Engineer: The target is a DUF4440 domain-containing protein from Actinomycetes, with this sequence: MADRAGDPAAEGGRAHTGRNEGIDDGEGTDGSEDVEQAVAAELRLLDPGVRTSPDLAAQLLHPDFSEVGRSGRRWGRASILAALPTMAGSTGQDRVRVDGMSGRSLAPGVVHLTYATEAAGVRARRSSLWVRDEGGAWRVLYHQGTPTRPHG

The starting minibinder is: MSLEELVRRARELAREVGKEVKLMRVPYGYLFLVTKDRNGVVHFVPVEDDKEETLRKLRRVLRQ

Modelled complex:
Amino acid sequence: MADRAGDPAAEGGRAHTGRNEGIDDGEGTDGSEDVEQAVAAELRLLDPGVRTSPDLAAQLLHPDFSEVGRSGRRWGRASILAALPTMAGSTGQDRVRVDGMSGRSLAPGVVHLTYATEAAGVRARRSSLWVRDEGGAWRVLYHQGTPTRPHG
Amino acid sequence: MSLEELVRRARELAREVGKEVKLMRVPYGYLFLVTKDRNGVVHFVPVEDDKEETLRKLRRVLRQ
């Protein structure tokens, strides 16, 4: 039986000096944890590996998901899942650069995110609405991206 | 500079303006989470290869 589960001293605690000491981590839900979790979920949905996996992408979409795309086209959940694997940012040719990520809790389990992306010379400002379900899973309810002027 | 030195300098910048930052691990790297501004907005600054650029962006966000 292998037992040397690595080096707990190198992982366990000494390298993490100052972690959580004096933090009110068991009391308030001021929305910052919700925002952090929604941002993590948004970034997973931007990952080409997730975007090209219908099962993984579906786990991040609310049953009532909708999006308005850059052309003004409205997408529903089924249509976005079918299109995601071949959309810009899914092929891995150019990494999508995220800038200006910020978020606000609108209510417990409801987060509004705004950010900008840049990929292949195209910049867009984006807005997402994330909802946490009763099981604690975060699902995007609404997304909209608006292209901005090309740089230069 | 190392990630540890970057975090130390980021904390110093935040303390100068009475705020806090938290390093957040994500699947492809790290983000700085900046505590809520006066409007209740939480800001995130990605850690990039150019650590000086990361600090410049962080300083700008901290002034909000």

Analyst: All effects on binding described here, like the structures behind them, are computed predictions rather than laboratory measurements.

Engineer: With the starting design as the template, what does F44H do? Binder F44, on strand 3, rests against target V35, E36, V39 and M101 and shares a backbone hydrogen bond with M101.

Analyst: The mutant is a far poorer predicted binder, with no reliable placement on the target. Histidine is smaller and more polar, and probably suits this largely hydrophobic patch badly.

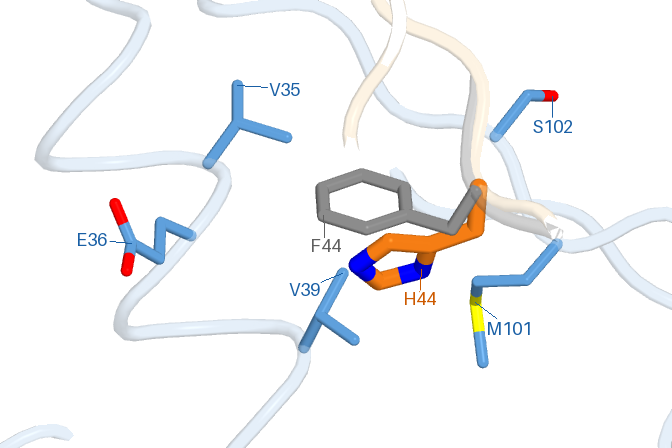
F44H laid onto the template's pose near target V35, E36, V39, M101 and S102, with the old side chain gray, the new one orange and target residues blue. Throughout, dashed lines are the polar contacts of just the one model drawn; a bond that most other predictions lack is treated as absent in the text.

Engineer: What about G40Q? Binder G40, also on strand 3, only grazes target G103 and R104.

Analyst: It is predicted to be strongly deleterious, and the binder's position becomes uncertain. Glycine may be needed for its small size or for the backbone angles it allows.

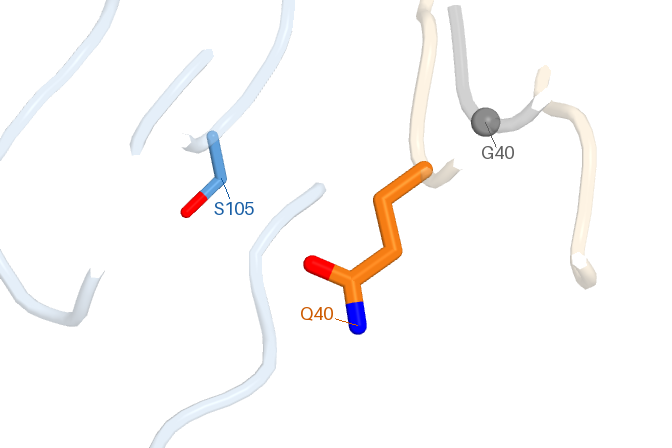
G40Q, shown with target S105.

Engineer: Binder K36, on strand 2, lies against target D30 and hydrogen-bonds to its backbone. How does K36I fare?

Analyst: It is a much poorer predicted binder, and no dependable complex emerges. Isoleucine's side chain cannot donate that hydrogen bond or complement an aspartate's charge, which may explain the loss.

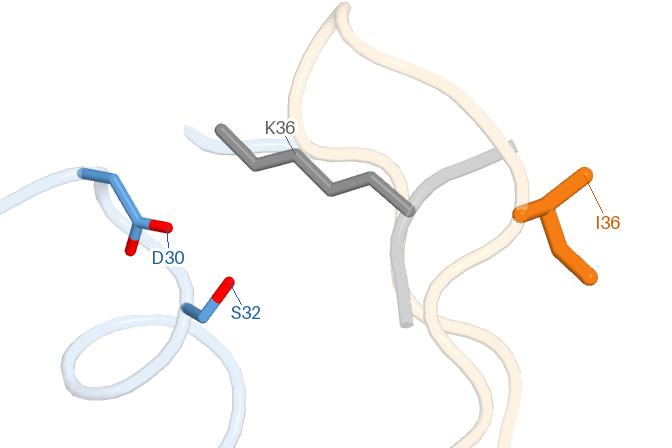
K36I laid onto the template's pose, with target D30 and S32.

Engineer: And F44W, replacing the ring that meets target V35, E36, V39 and M101?

Analyst: That is predicted to be highly deleterious, leaving the docking unresolved. Tryptophan is probably too bulky. Taken with histidine, it suggests that an aromatic ring must also have a suitable size and polarity here.

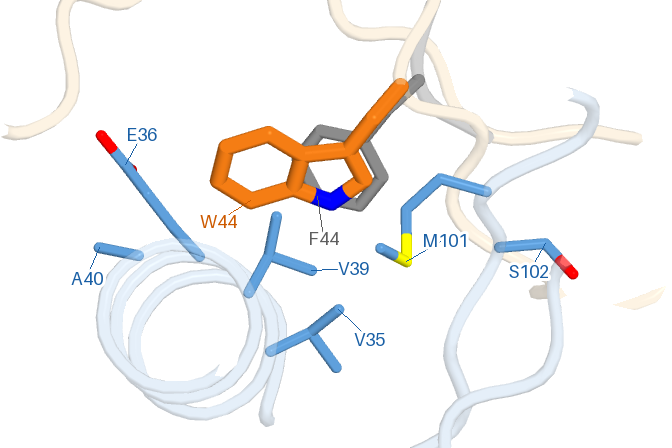
F44W laid onto the template's pose, among target V35, E36, V39, A40, M101 and S102.

Engineer: Binder P46, on strand 3, just brushes target V98. What happens with P46A?

Analyst: The mutant is a better predicted binder and becomes the template. Alanine makes no lasting target contact, so the benefit may be indirect: it restores the backbone NH that proline lacks and could make the strand more regular.

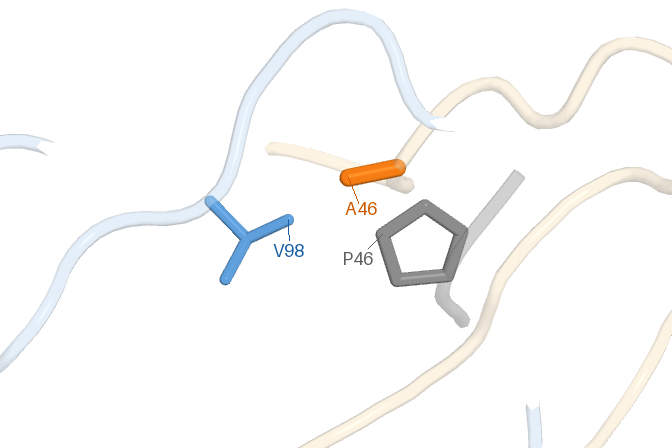
P46A, shown with target V98.

Engineer: In this template, binder K36 adds a salt bridge to its other contacts with target D30. What does K36N do?

Analyst: It is predicted to be strongly deleterious, with no trustworthy binding arrangement. Asparagine can form hydrogen bonds but is short and uncharged. Both replacements suggest that lysine's reach and positive charge matter.

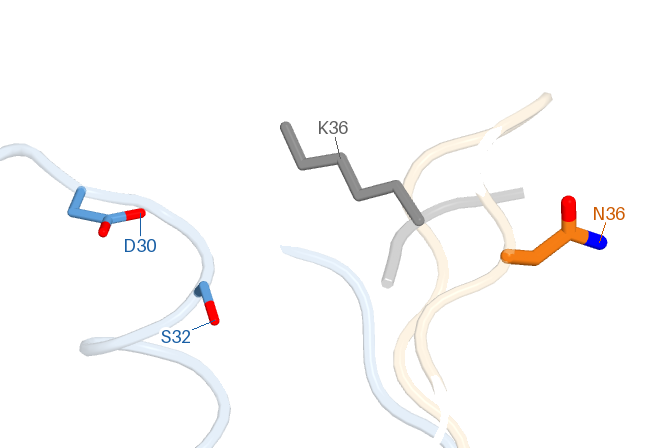
K36N, shown with target D30 and S32.

Engineer: How about L33Y? Binder L33, on strand 2, sits against target E36.

Analyst: This is a far poorer predicted binder, and its contacts cannot be assigned with confidence. The larger, rigid ring may not fit beside the target helix.

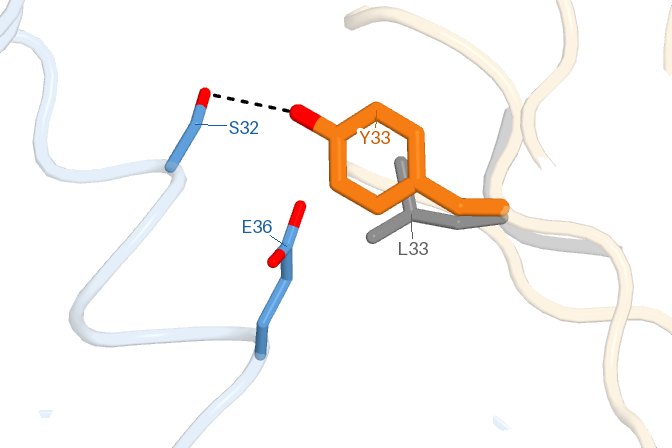
L33Y, shown with target S32 and E36.

Engineer: Binder H43, on strand 3, leans on target S102. What comes of H43Y?

Analyst: The change is predicted to be very deleterious, and no clear docking remains. Its neighbors, binder V42 and F44, pair with the target's backbone in the template, so a larger ring might disturb that pairing.

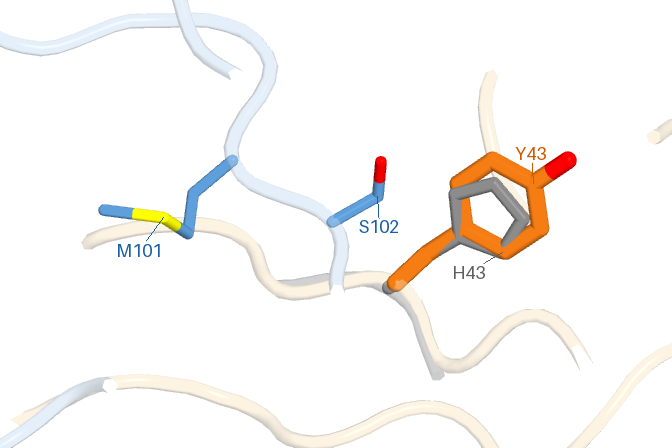
H43Y, shown with target M101 and S102.

Engineer: What about K19R, at a binder loop position with no consistent target contact?

Analyst: It is predicted to be beneficial and joins P46A in the template. Arginine makes no consistent contact either, so the interface does not explain the gain.

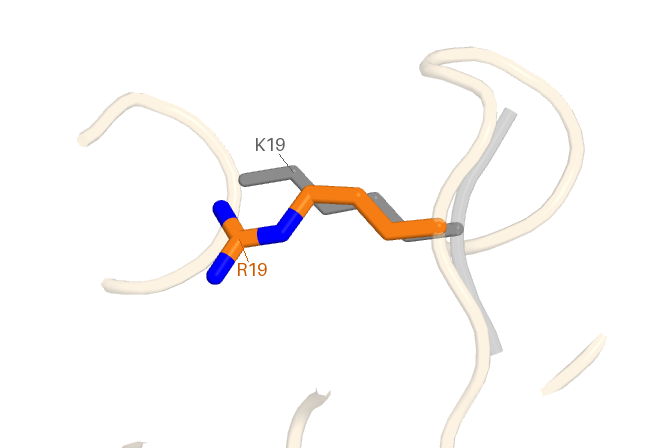
K19R, with no target residue close enough to draw.

Engineer: Binder R59, on helix 2, does not engage the target. How does R59K compare?

Analyst: It is predicted to be neutral, so the template keeps R59. Lysine also stays out of the interface, and preserving the charge probably leaves little altered.

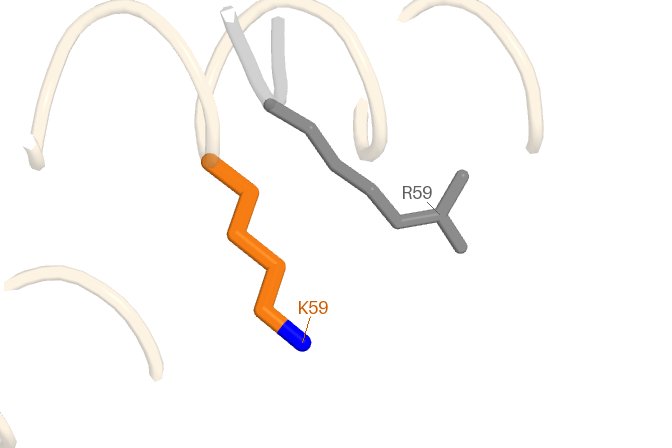
R59K, with no target residue near enough to show.

Engineer: What does G40Y do, where the binder's glycine lightly touches target G103 and R104?

Analyst: The mutant is a much poorer predicted binder and cannot be placed reliably. Glutamine and tyrosine fare alike, consistent with tight space or a backbone shape that favors glycine.

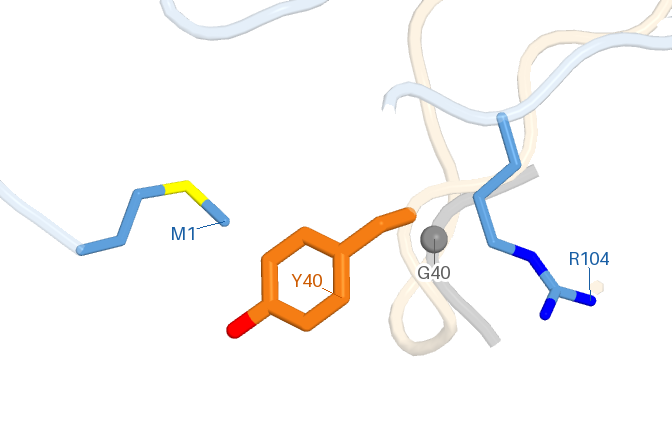
G40Y, shown with target M1 and R104.

Engineer: Binder L31, on strand 2, makes only glancing contact with target V39 and L43. What about L31S?

Analyst: It is a better predicted binder and becomes the template. Serine has no persistent target contact, but the binder shifts. Binder V26 gains packing against target A40, and binder Y28 against target R44 and D47. Meanwhile, binder L33 and K36 lose their packing against target E36 and D30, respectively. The smaller side chain may let the region around binder Y28 settle closer to the target.

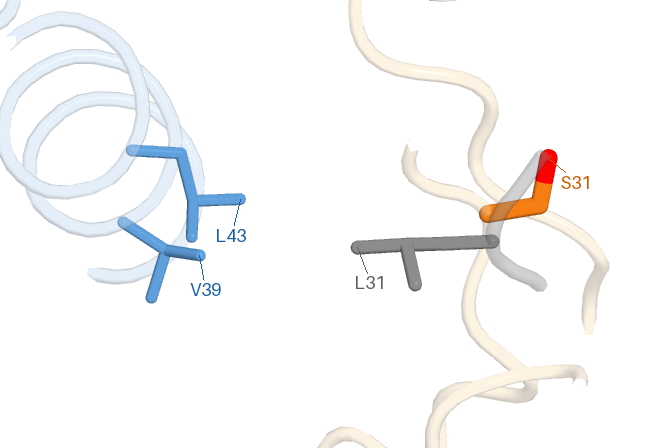
L31S, shown with target V39 and L43.

Engineer: And R25K? Binder R25 sits on strand 1 without a stable target contact.

Analyst: It is predicted to be strongly deleterious. Lysine has no stable contact either, yet the binder moves and loses the packing that V26 and Y28 just gained. Instead, binder P27 meets target D47, and binder L33 returns to target E36. That shift may account for the loss, though the contacts do not show why so mild a change causes it.

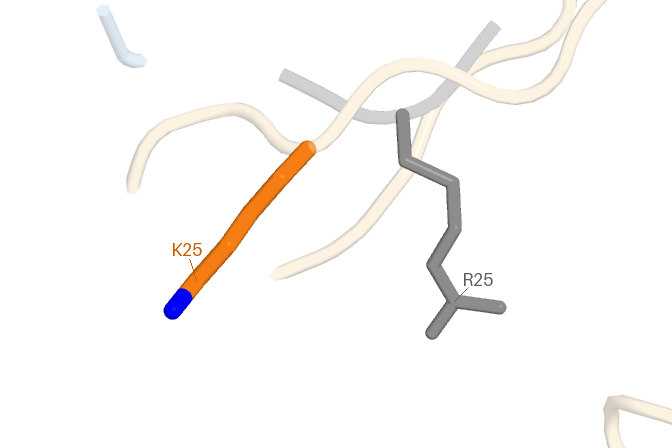
R25K, with no target residue close enough to draw.

Engineer: Binder Y30, on strand 2, nestles against target L43, R95 and V98 and hydrogen-bonds to the backbone of V96. How does Y30F fare?

Analyst: It is a far poorer predicted binder. Phenylalanine keeps no steady hold on the target, and the pose shifts. Binder V26 loses target A40, and binder Y28 loses its packing with target R44 and D47. Binder K22 and L33 gain packing with target E36, and binder K36 with target D30. The tyrosine hydroxyl probably anchors the ring through that hydrogen bond.

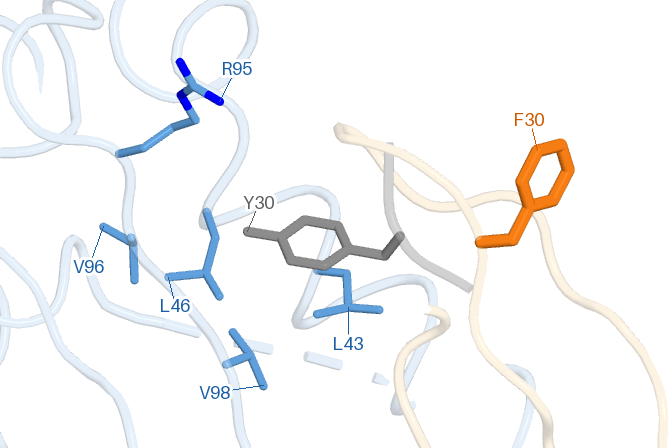
Y30F, shown with target L43, L46, R95, V96 and V98.

Engineer: What about R25I, again replacing the strand 1 arginine that has no regular partner on the target?

Analyst: It is predicted to be neutral, and the template keeps R25. Isoleucine finds no partner either, and binder V26 loses contact with target A40. Positive charge therefore seems unnecessary here. Isoleucine's preference for strands may help, but the contrast with lysine remains unexplained.

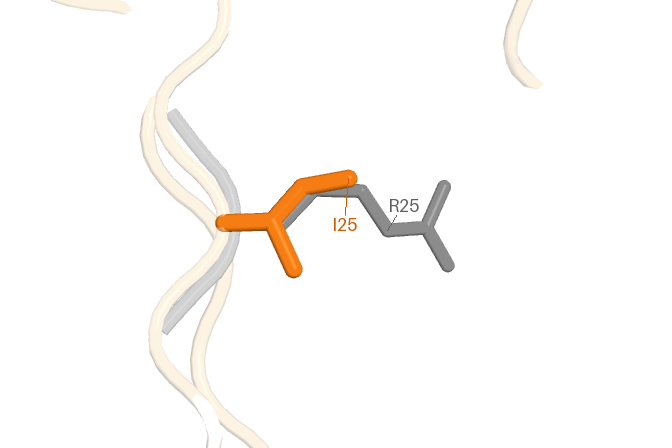
R25I, with no target residue near enough to show.

Engineer: Binder F32, on strand 2, presses against target L43 and V98. What does F32Y do?

Analyst: The mutant is a poorer predicted binder. Tyrosine keeps target L43 but loses V98. Binder G29 also loses its hydrogen bond to target R95, and binder Y30 its packing with target L43 and R95. The added hydroxyl probably fits this hydrophobic spot poorly and unsettles nearby residues.

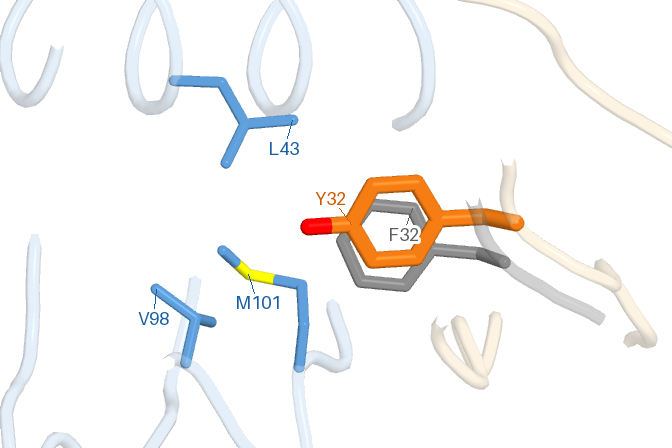
F32Y, shown with target L43, V98 and M101.

Engineer: Binder G29, in a loop, hydrogen-bonds through its backbone to target R95. How does G29E compare?

Analyst: It is predicted to be deleterious. Glutamate keeps that bond but gains no salt bridge with the arginine, while binder V26 loses target A40 and binder F32 loses target V98. Replacing glycine may strain the loop and loosen the packing on either side.

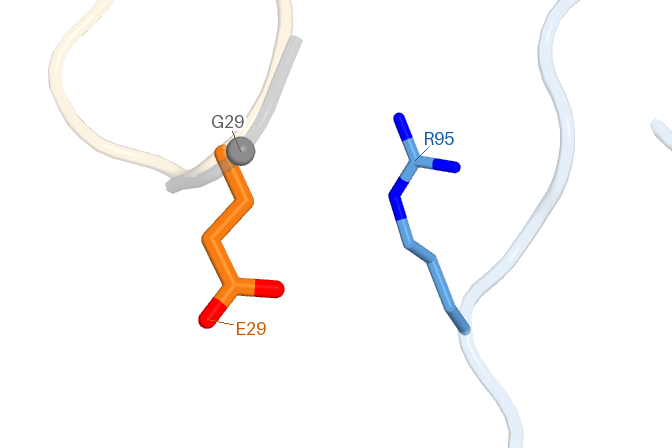
G29E, shown with target R95.

Engineer: Which design comes out best overall?

Analyst: The template carrying K19R+L31S+P46A, a far better predicted binder than the starting design, with a confidently modelled interface. Its sequence is: MSLEELVRRARELAREVGREVKLMRVPYGYSFLVTKDRNGVVHFVAVEDDKEETLRKLRRVLRQ

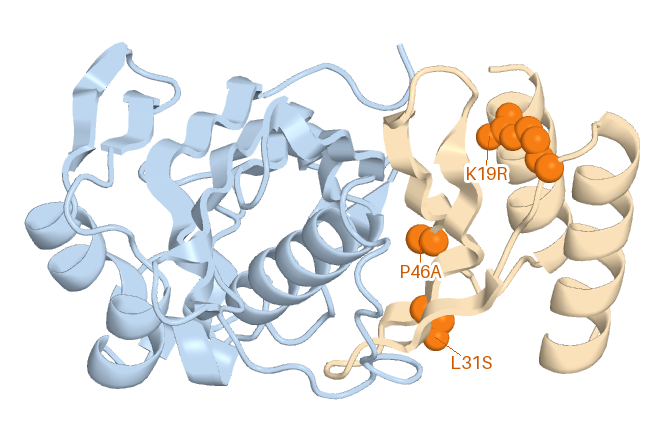
The whole final complex, with the target pale blue, the binder pale orange and the side chains changed by K19R+L31S+P46A as orange spheres.

Engineer: What does this target want from a binder?

Analyst: The predictions favor a strand that pairs with the target's backbone, through binder V42 with target G103 and binder F44 with target M101, while laying hydrophobic side chains against the target helix around V35 and V39. Binder position 44 prefers phenylalanine to histidine or tryptophan.

They also favor covering target L43 and V98 with aromatic rings: tyrosine at binder position 30, where the hydroxyl appears to have a backbone partner, and phenylalanine at 32, where a hydroxyl is unfavorable. Binder V26 extends that packing to target A40, and binder Y28 to target R44 and D47.

Around these patches, the modelled charges are mostly complementary. A long, positive side chain at binder position 36 suits target D30. Binder K22, E48 and K57 form salt bridges with target E36, R97 and D99, respectively, though no mutant tests them, and K57 also lies near the like-charged R97.

Elsewhere on the binder, the predictions favor small residues in S31 and A46, along with R19, all apparently acting indirectly. They argue against replacing the glycines at 29 and 40 with larger residues, placing tyrosine at 33 or 43, and assuming that a conservative change such as R25K is harmless because it does not touch the target.